# Swapping side chains on a minibinder against a surface-adhesin protein E-like domain

The target is the surface-adhesin protein E-like domain-containing protein from Gemmatimonadota.

Target sequence: MSAAGRELSCAVLPLSAAALPLTAQGGWKNIGRTSSGNAVFVDPRTVKRAAGLVSATVRIVFTTPVKVPNGVWGSSKTTATFDCGKRSLAAKENIFYADARGTKVVQRVVNKQPGFGPALGGSLGGVALDYLCSRS

Starting binder sequence: MVVIIMISKEEFEKIKKLFEDLKRKGLLEGGIEITYKDGKLIMKSTNPKYSDKLSFRLYMILDVLPKKEQ

Predicted structure:
């Protein structure tokens, strides 16, 4: 134990002795709120960028659960492609959950040929596009 | 595909105006029909080329409606 301090001088001991806490990076990152106050999150592991397009999985938690004939929607998860230049998105899949944590599926919508539409400011699409297209 | 959400008549009228404005501005593609019956907003896609623009439009509705309690 005595000799460990000097060999890792390449930036002091920030990286070698303590494992970097990479195990939690698969969690959801809060990226803002919609105009109605619903929290929006992105899964950073799903973000893929190519030629002005960004695909990602995003999540919204509804402050007031949405009433539907077969229950409620407390949250949802959306997989979509965002076009930064045209400020639009195309949603491939939406899963609506009864609970805020996203454990009880109420409805799943899969879009075989998703079409692009505008990412309106203050909406889930606008919040997500602004974050994803701002280049971290 | 059909999406049904429980809303008030007043909320429906706001959504109807939003859709008409977006359609006039060319920002709302793909035939989406909305109707109101028995406390329900009923949204139906009528454009087979874009069979599922409903899910995208649903978020527009959910995020711009004033929420009271439902």
């Amino acid at each position: 134990m005595s000799a460990a301090g000097r060999e890792l001088s390449c930036a002091v001991l920030p990286l070698s002795a303590a494992a970097l806490p990479l195990t939690a990076q698969g969690g959801w990152k809060n990226i803002g709120r919609t105009s109605s106050g619903n929290a929006v999150f992105v899964d950073p592991r799903t973000v893929k960028r190519a030629a002005g397009l960004v695909s990602a999985t995003v999540r919204i938690v509804f402050t007031t659960p949405v009433k539907v004939p077969n229950g409620v929607w407390g949250s949802s998860k959306t997989t979509a492609t965002f076009d930064c230049g045209k400020r639009s998105l195309a949603a491939k899949e939406n899963i609506f959950y009864a609970d805020a944590r996203g454990t009880k599926v109420v409805q799943r919508v899969v879009n075989k040929q998703p079409g692009f539409g505008p990412a309106l400011g203050g909406s889930l699409g606008g919040v997500a596009l602004d974050y994803l297209c701002s280049r971290s | 595909m059909v999406v049904i959400i429980m809303i008030s008549k007043e909320e429906f009228e706001k959504i109807k105006k939003l859709f008409e404005d977006l359609k006039r501005k060319g920002l709302l593609e793909g035939g989406i029909e909305i109707t109101y019956k028995d406390g329900k907003l009923i949204m139906k896609s009528t454009n087979p080329k874009y069979s599922d623009k409903l899910s995208f439009r649903l978020y527009m509705i959910l995020d711009v409606l004033p929420k009271k309690e439902q």

Nothing here comes from a measurement: every structure and every outcome is a computed prediction.

1. The swap R57S, in the binder's second helix, is predicted to be harmless. Neither arginine nor serine keeps a lasting contact with the target, so shortening the side chain and removing its charge appears to cost little. The starting design remains the running best.

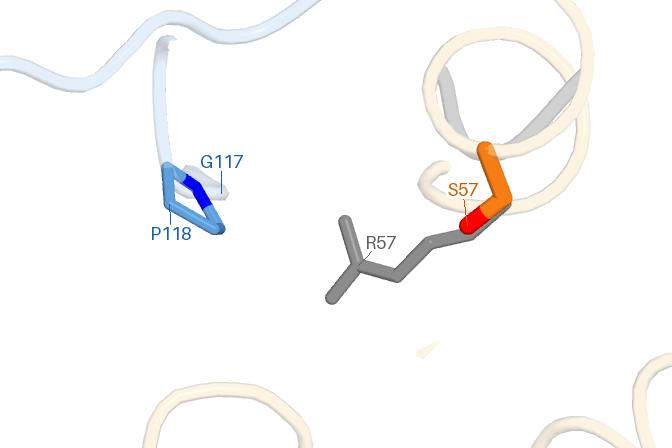
R57S near the target's G117 and P118, with the old side chain in gray, the new one in orange and target residues in blue. Only one of the repeated predictions is pictured each time, with dashes for its possible hydrogen bonds; some don't hold up in repeat predictions, and the text doesn't count them.

2. D52K+L58H is predicted to bind more weakly and is dropped. In the running best, the binder's loop residue D52 rests against the target's N111, while L58 in the second helix meets the target's W73 and F96. The mutant cannot be placed reliably on the target. A polar histidine may suit those aromatic rings less well than leucine, but the charge reversal at 52 could also be responsible.

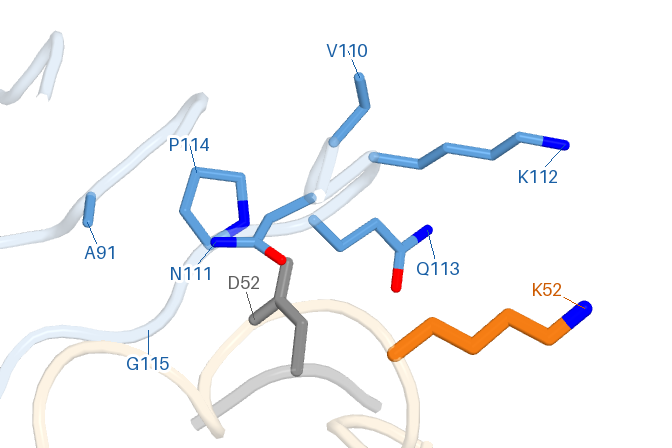
D52K, with the mutant overlaid on the earlier pose, near target residues including N111, K112 and Q113.

3. M6Q, in the binder's first strand, is expected to hurt. M6 forms a backbone-to-backbone hydrogen bond with the target's K67 and lies along K67, V68 and P69. With glutamine, the binding geometry becomes uncertain, leaving no dependable contacts to explain the loss. Methionine stays.

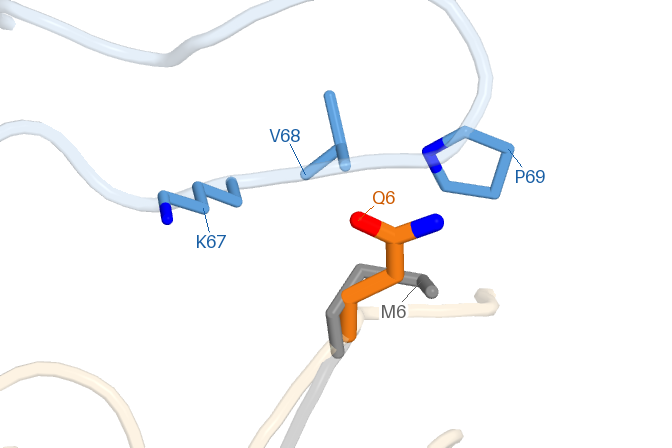
M6Q beside the target's K67, V68 and P69.

4. Y50S is predicted to be tolerated. This binder loop position has no consistent hold on the target with either residue, which suggests that the aromatic ring is dispensable for binding. Elsewhere, the binder's L62 loses contact with the target's W73 at no evident cost. The running best is unchanged.

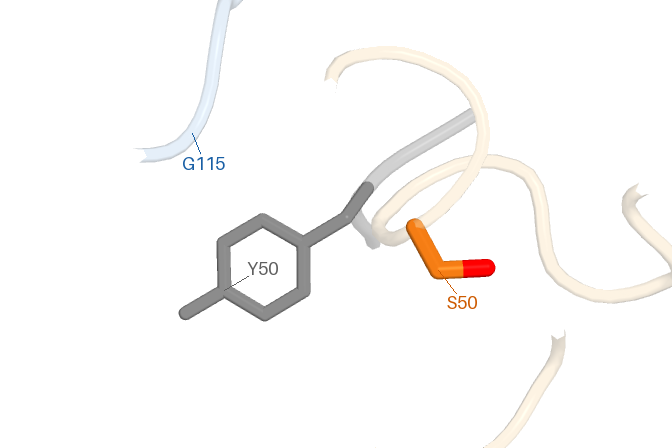
Y50S shown with the target's G115.

5. L27I+E29K, a pair of swaps in one binder loop, is predicted to make little difference. L27 only grazes the target's P118, and isoleucine similarly brushes P118 and L120. E29 has a faint contact with the target's F116, which lysine gives up. Both positions seem peripheral, and neither swap is kept.

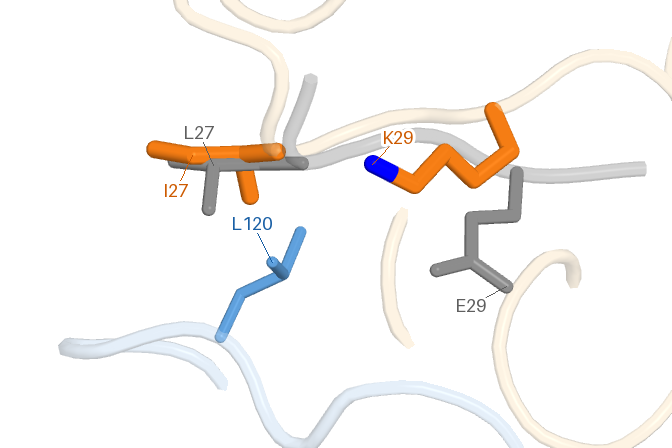
L27I+E29K near the target's L120, with the old binder overlaid on the new pose.

6. Y59V, in the second helix, is predicted to be harmless. Tyrosine hydrogen-bonds to the target's S76 and T78 and presses against S76, F96 and L124, whereas valine retains only the L124 contact. Giving up so much without penalty suggests that tyrosine contributes less than its contacts imply. The running best still carries Y59.

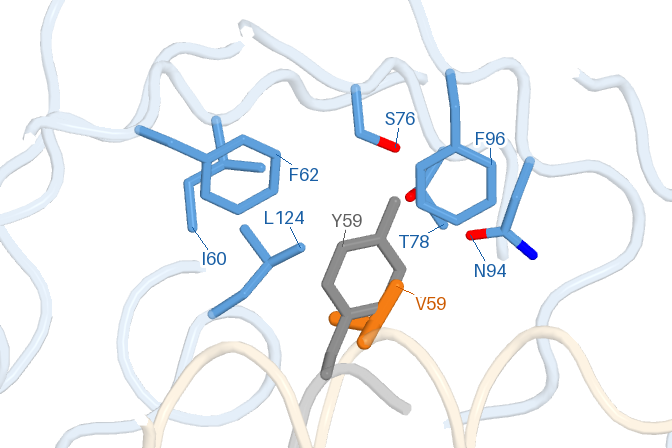
Y59V among target residues including S76, T78, F96 and L124.

7. L27R+E29H is expected neither to help nor to hurt. Arginine settles against the target's P118, which leucine only skims, while histidine loses glutamate's glancing contact with the target's F116. This loop apparently accepts quite different chemistries without benefiting from them, and the pair is set aside.

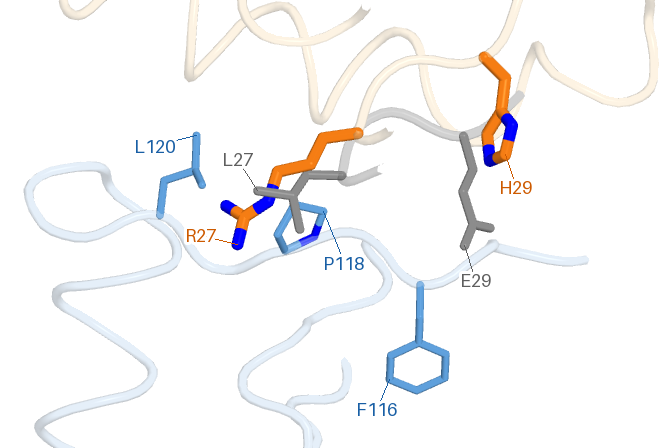
L27R+E29H beside the target's F116, P118 and L120.

8. M6R+Y59N is predicted to be severely damaging. It alters both the strand residue lying along the target's K67 to P69 and the helix residue reaching the target's S76, T78, F96 and L124. No trustworthy arrangement of the complex emerges. Disturbing two parts of the interface together may be too much, but the effect cannot be assigned to either swap, and both are discarded.

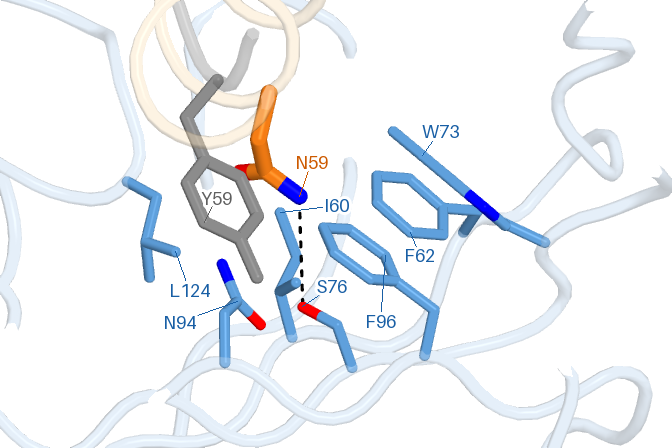
Y59N among target residues including F62, S76, F96 and L124.

9. Y59Q is predicted to bind much more tightly and becomes the running best. Glutamine keeps the hydrogen bond to the target's S76 and the contact with F96, loses the bond to T78, and picks up F62. It may fit this partly polar, partly aromatic site more comfortably than a rigid ring, while offering a hydrogen bond that valine cannot. Other contacts change too. The binder's S55 trades a hydrogen bond to the target's N94 for one to Q107 and meets F96, and the binder's L27 reaches the target's L120. The binder's M1 and K53 lose their packing against the target's V109 and G115, respectively.

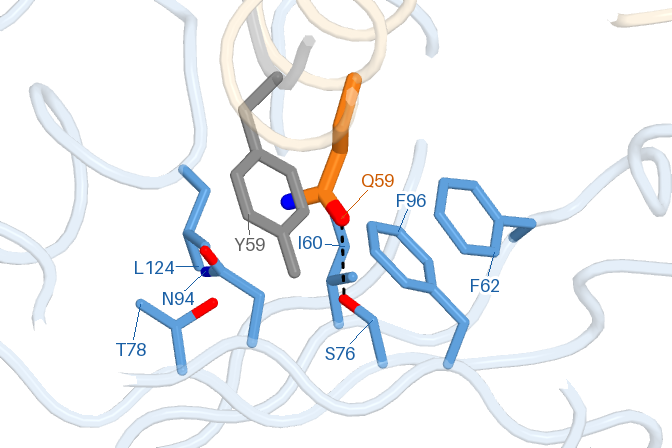
Y59Q among target residues including F62, S76, T78 and F96.

10. M6E, made with Q59 now in place, is predicted to be tolerated. Glutamate preserves the backbone hydrogen bond and packing with the target's K67 but loses V68 and P69, so the backbone pairing may matter more here than the side chain. The contacts do not explain why glutamine fares worse in mutant 3, although that binder lacks Q59. M6 is retained.

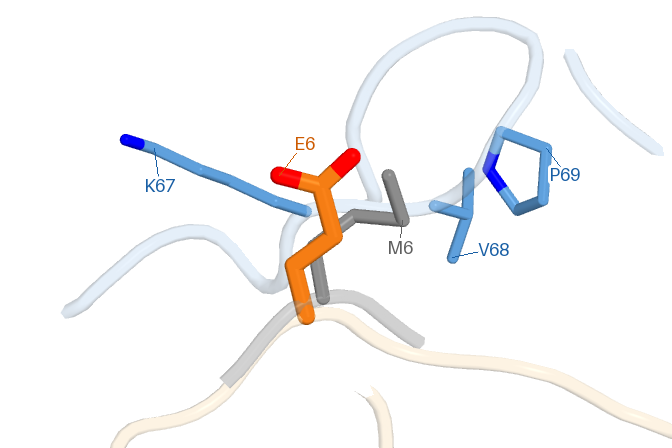
M6E beside the target's K67, V68 and P69.

11. D63L, in the second helix, is predicted to be very harmful. The aspartate hydrogen-bonds to the target's N38 and the backbone of L124, and nestles against T34 and S123, while its own backbone bonds to the target's S35 and S36. Leucine merely brushes the target's S36, G121 and G122, and the binder shifts, rearranging contacts as far away as its first strand. A nonpolar side chain probably cannot sustain this polar anchor. D63 stays.

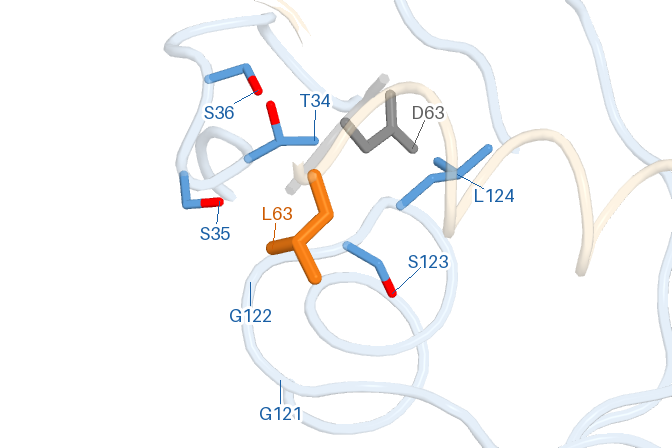
D63L between the target's T34 to S36 and G121 to L124.

12. D63Q is predicted to bind much more weakly. Glutamine keeps a backbone hydrogen bond to the target's S36 and contact with S123, but the bonds to S35, N38 and L124 disappear and the binder again moves. Polarity alone is evidently insufficient: the site probably depends on aspartate's short reach, its negative charge or both. The swap is dropped.

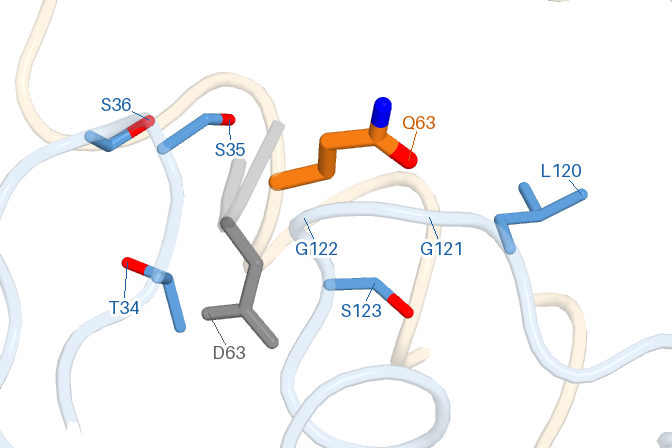
D63Q between the target's T34 to S36 and L120 to S123.

13. M6F+K53G is predicted to be harmless. Phenylalanine reproduces methionine's backbone bond to the target's K67 and its packing along K67, V68 and P69. The binder's loop residue K53 only skims the target's N111, Q113 and G115 in the running best, so glycine has little to lose. Neither swap is carried forward.

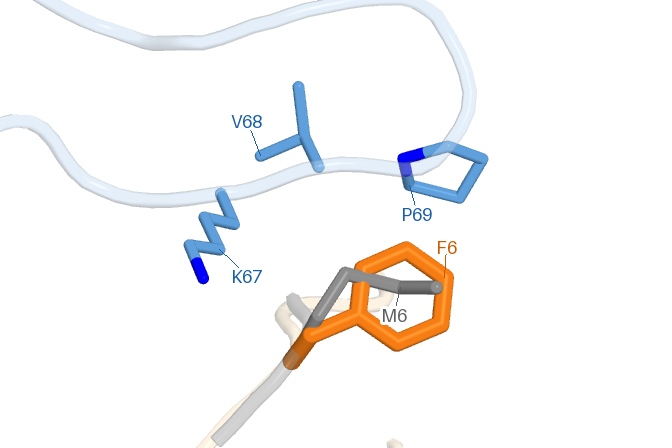
M6F beside the target's K67, V68 and P69.

14. F56L, in the second helix, is predicted to be advantageous and joins Y59Q in the running best. Phenylalanine touches the target's L89, A91 and N94, while leucine keeps only N94. Its neighbors gain, however: the binder's K53 and R57 hydrogen-bond to the target's backbone at G115 and P118, respectively, and the binder's M60 meets the target's L89. The smaller side chain may let this stretch settle more snugly, outweighing a lost contact between the binder's L27 and the target's L120.

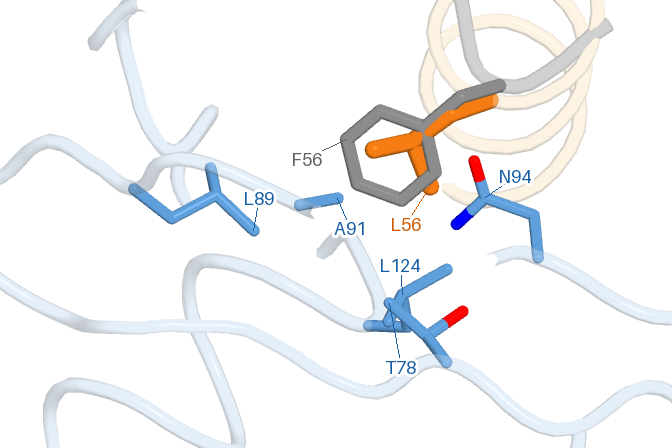
F56L among target residues including L89, A91 and N94.

15. D52S is expected to leave binding about where it is. Serine keeps aspartate's packing against the target's N111 and adds a hydrogen bond to it. Such a bond can bring little net gain, perhaps because it replaces bonds to water. The running best keeps D52.

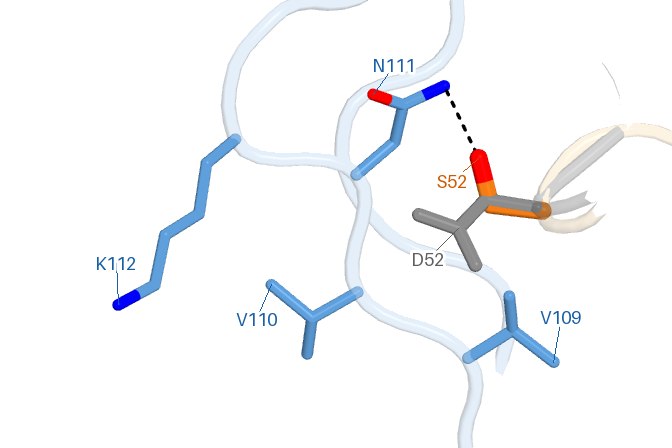
D52S alongside the target's V109, V110, N111 and K112.

16. K53L+S55R is predicted to be damaging and is discarded. Leucine loses lysine's hydrogen bond to the backbone of the target's G115. In the second helix, arginine at 55 keeps serine's contacts with the target's F96 and Q107 and adds W73 and V109, while the binder's L56 loses the target's N94. The missing bond, the bulk of arginine or both could account for the result.

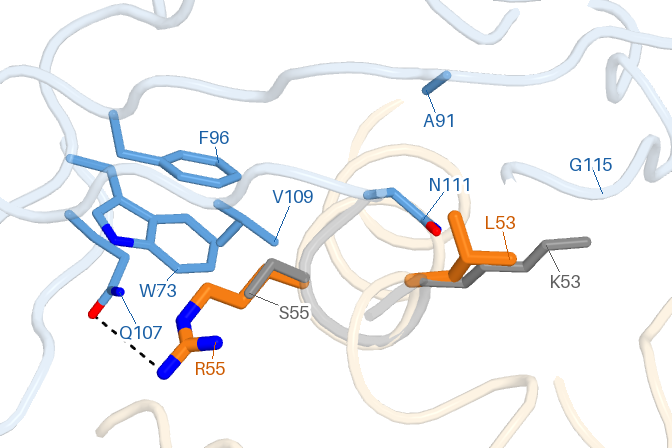
K53L+S55R with target residues including W73, F96, Q107 and G115.

17. K53R+V64A is expected to help, and both swaps enter the running best. Arginine keeps the bond to the target's G115 backbone and adds one to that of F116, as suits a group with several hydrogen-bond donors. At the end of the second helix, V64 sits against the target's G122 and S123, which alanine only grazes. Nearby, the binder's backbone gains hydrogen bonds from D63, L65 and K67 to the target's T34, S36 and S35, respectively. Alanine may make room for this pairing, but neither swap is tested alone, so the credit cannot be divided.

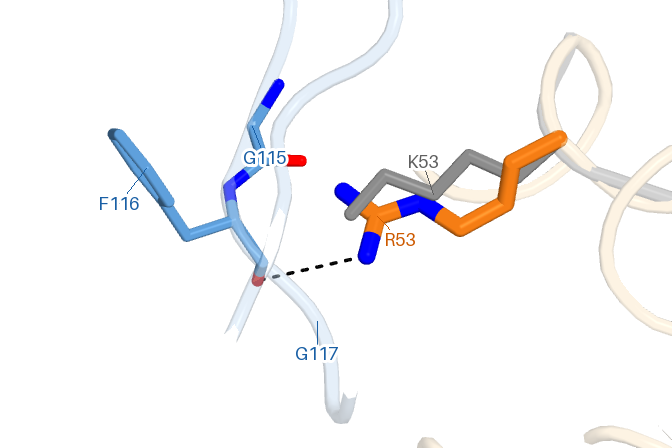
K53R beside the target's G115, F116 and G117.

18. A64H is predicted to bind more weakly. Histidine gains a hydrogen bond to the backbone of the target's G121, but the binder's L65 and K67 lose their backbone bonds to the target's S36 and S35. Those bonds are also absent with valine, which supports the idea that a small residue at 64 lets the backbones approach each other. Alanine stays.

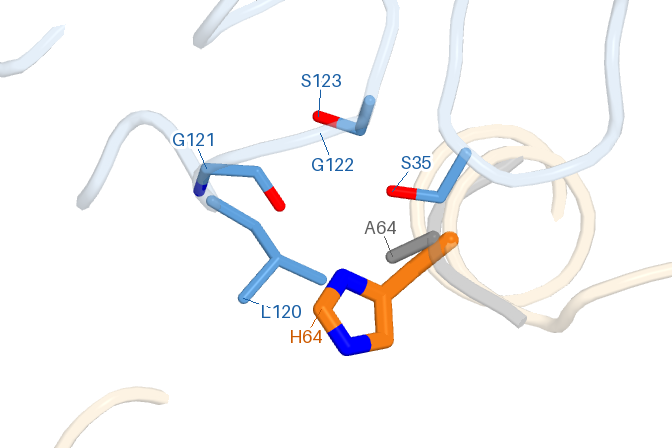
A64H near the target's S35 and L120 to S123.

The best design overall is F56L+Y59Q+K53R+V64A. It is predicted to bind much more tightly than the starting binder, and its interface is modelled with confidence.

Final binder sequence: MVVIIMISKEEFEKIKKLFEDLKRKGLLEGGIEITYKDGKLIMKSTNPKYSDRLSLRLQMILDALPKKEQ

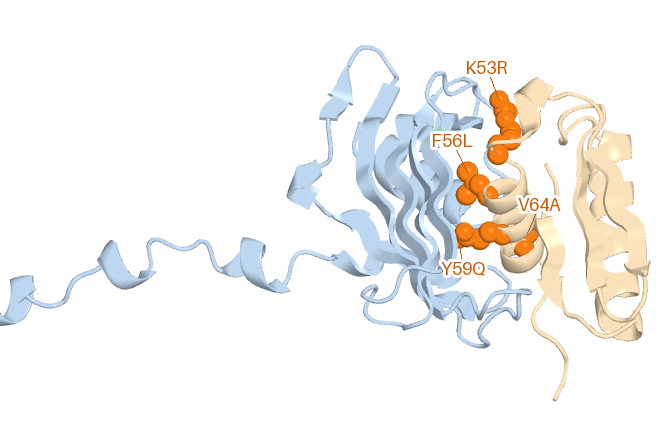
The whole final complex, with the target in pale blue, the binder in pale orange and the side chains that differ from the start as orange spheres.

Against this target, the predictions favor an interface built around the binder's second helix. Aspartate at 63 anchors it to the target's N38 and L124 backbone, and glutamine at 59 bonds to the target's S76 while lying against F62 and F96. Leucine is preferred to phenylalanine at 56. Arginine at 53, reaching the target's backbone at G115 and F116, is favored together with a small alanine at 64. On the binder's first strand, position 6 pairs with the backbone of the target's K67; methionine or phenylalanine preserves the packing there, while polar replacements give mixed results. Binder positions 27, 29 and 50 appear permissive.

The predictions argue most strongly against replacing D63, even with polar glutamine, and against the pair M6R+Y59N. They also disfavor a bulky histidine at 64 and the pairs D52K+L58H and K53L+S55R. More broadly, they favor side chains that leave their neighbors free to bond with the target's backbone, even when a larger residue would touch more of the target itself.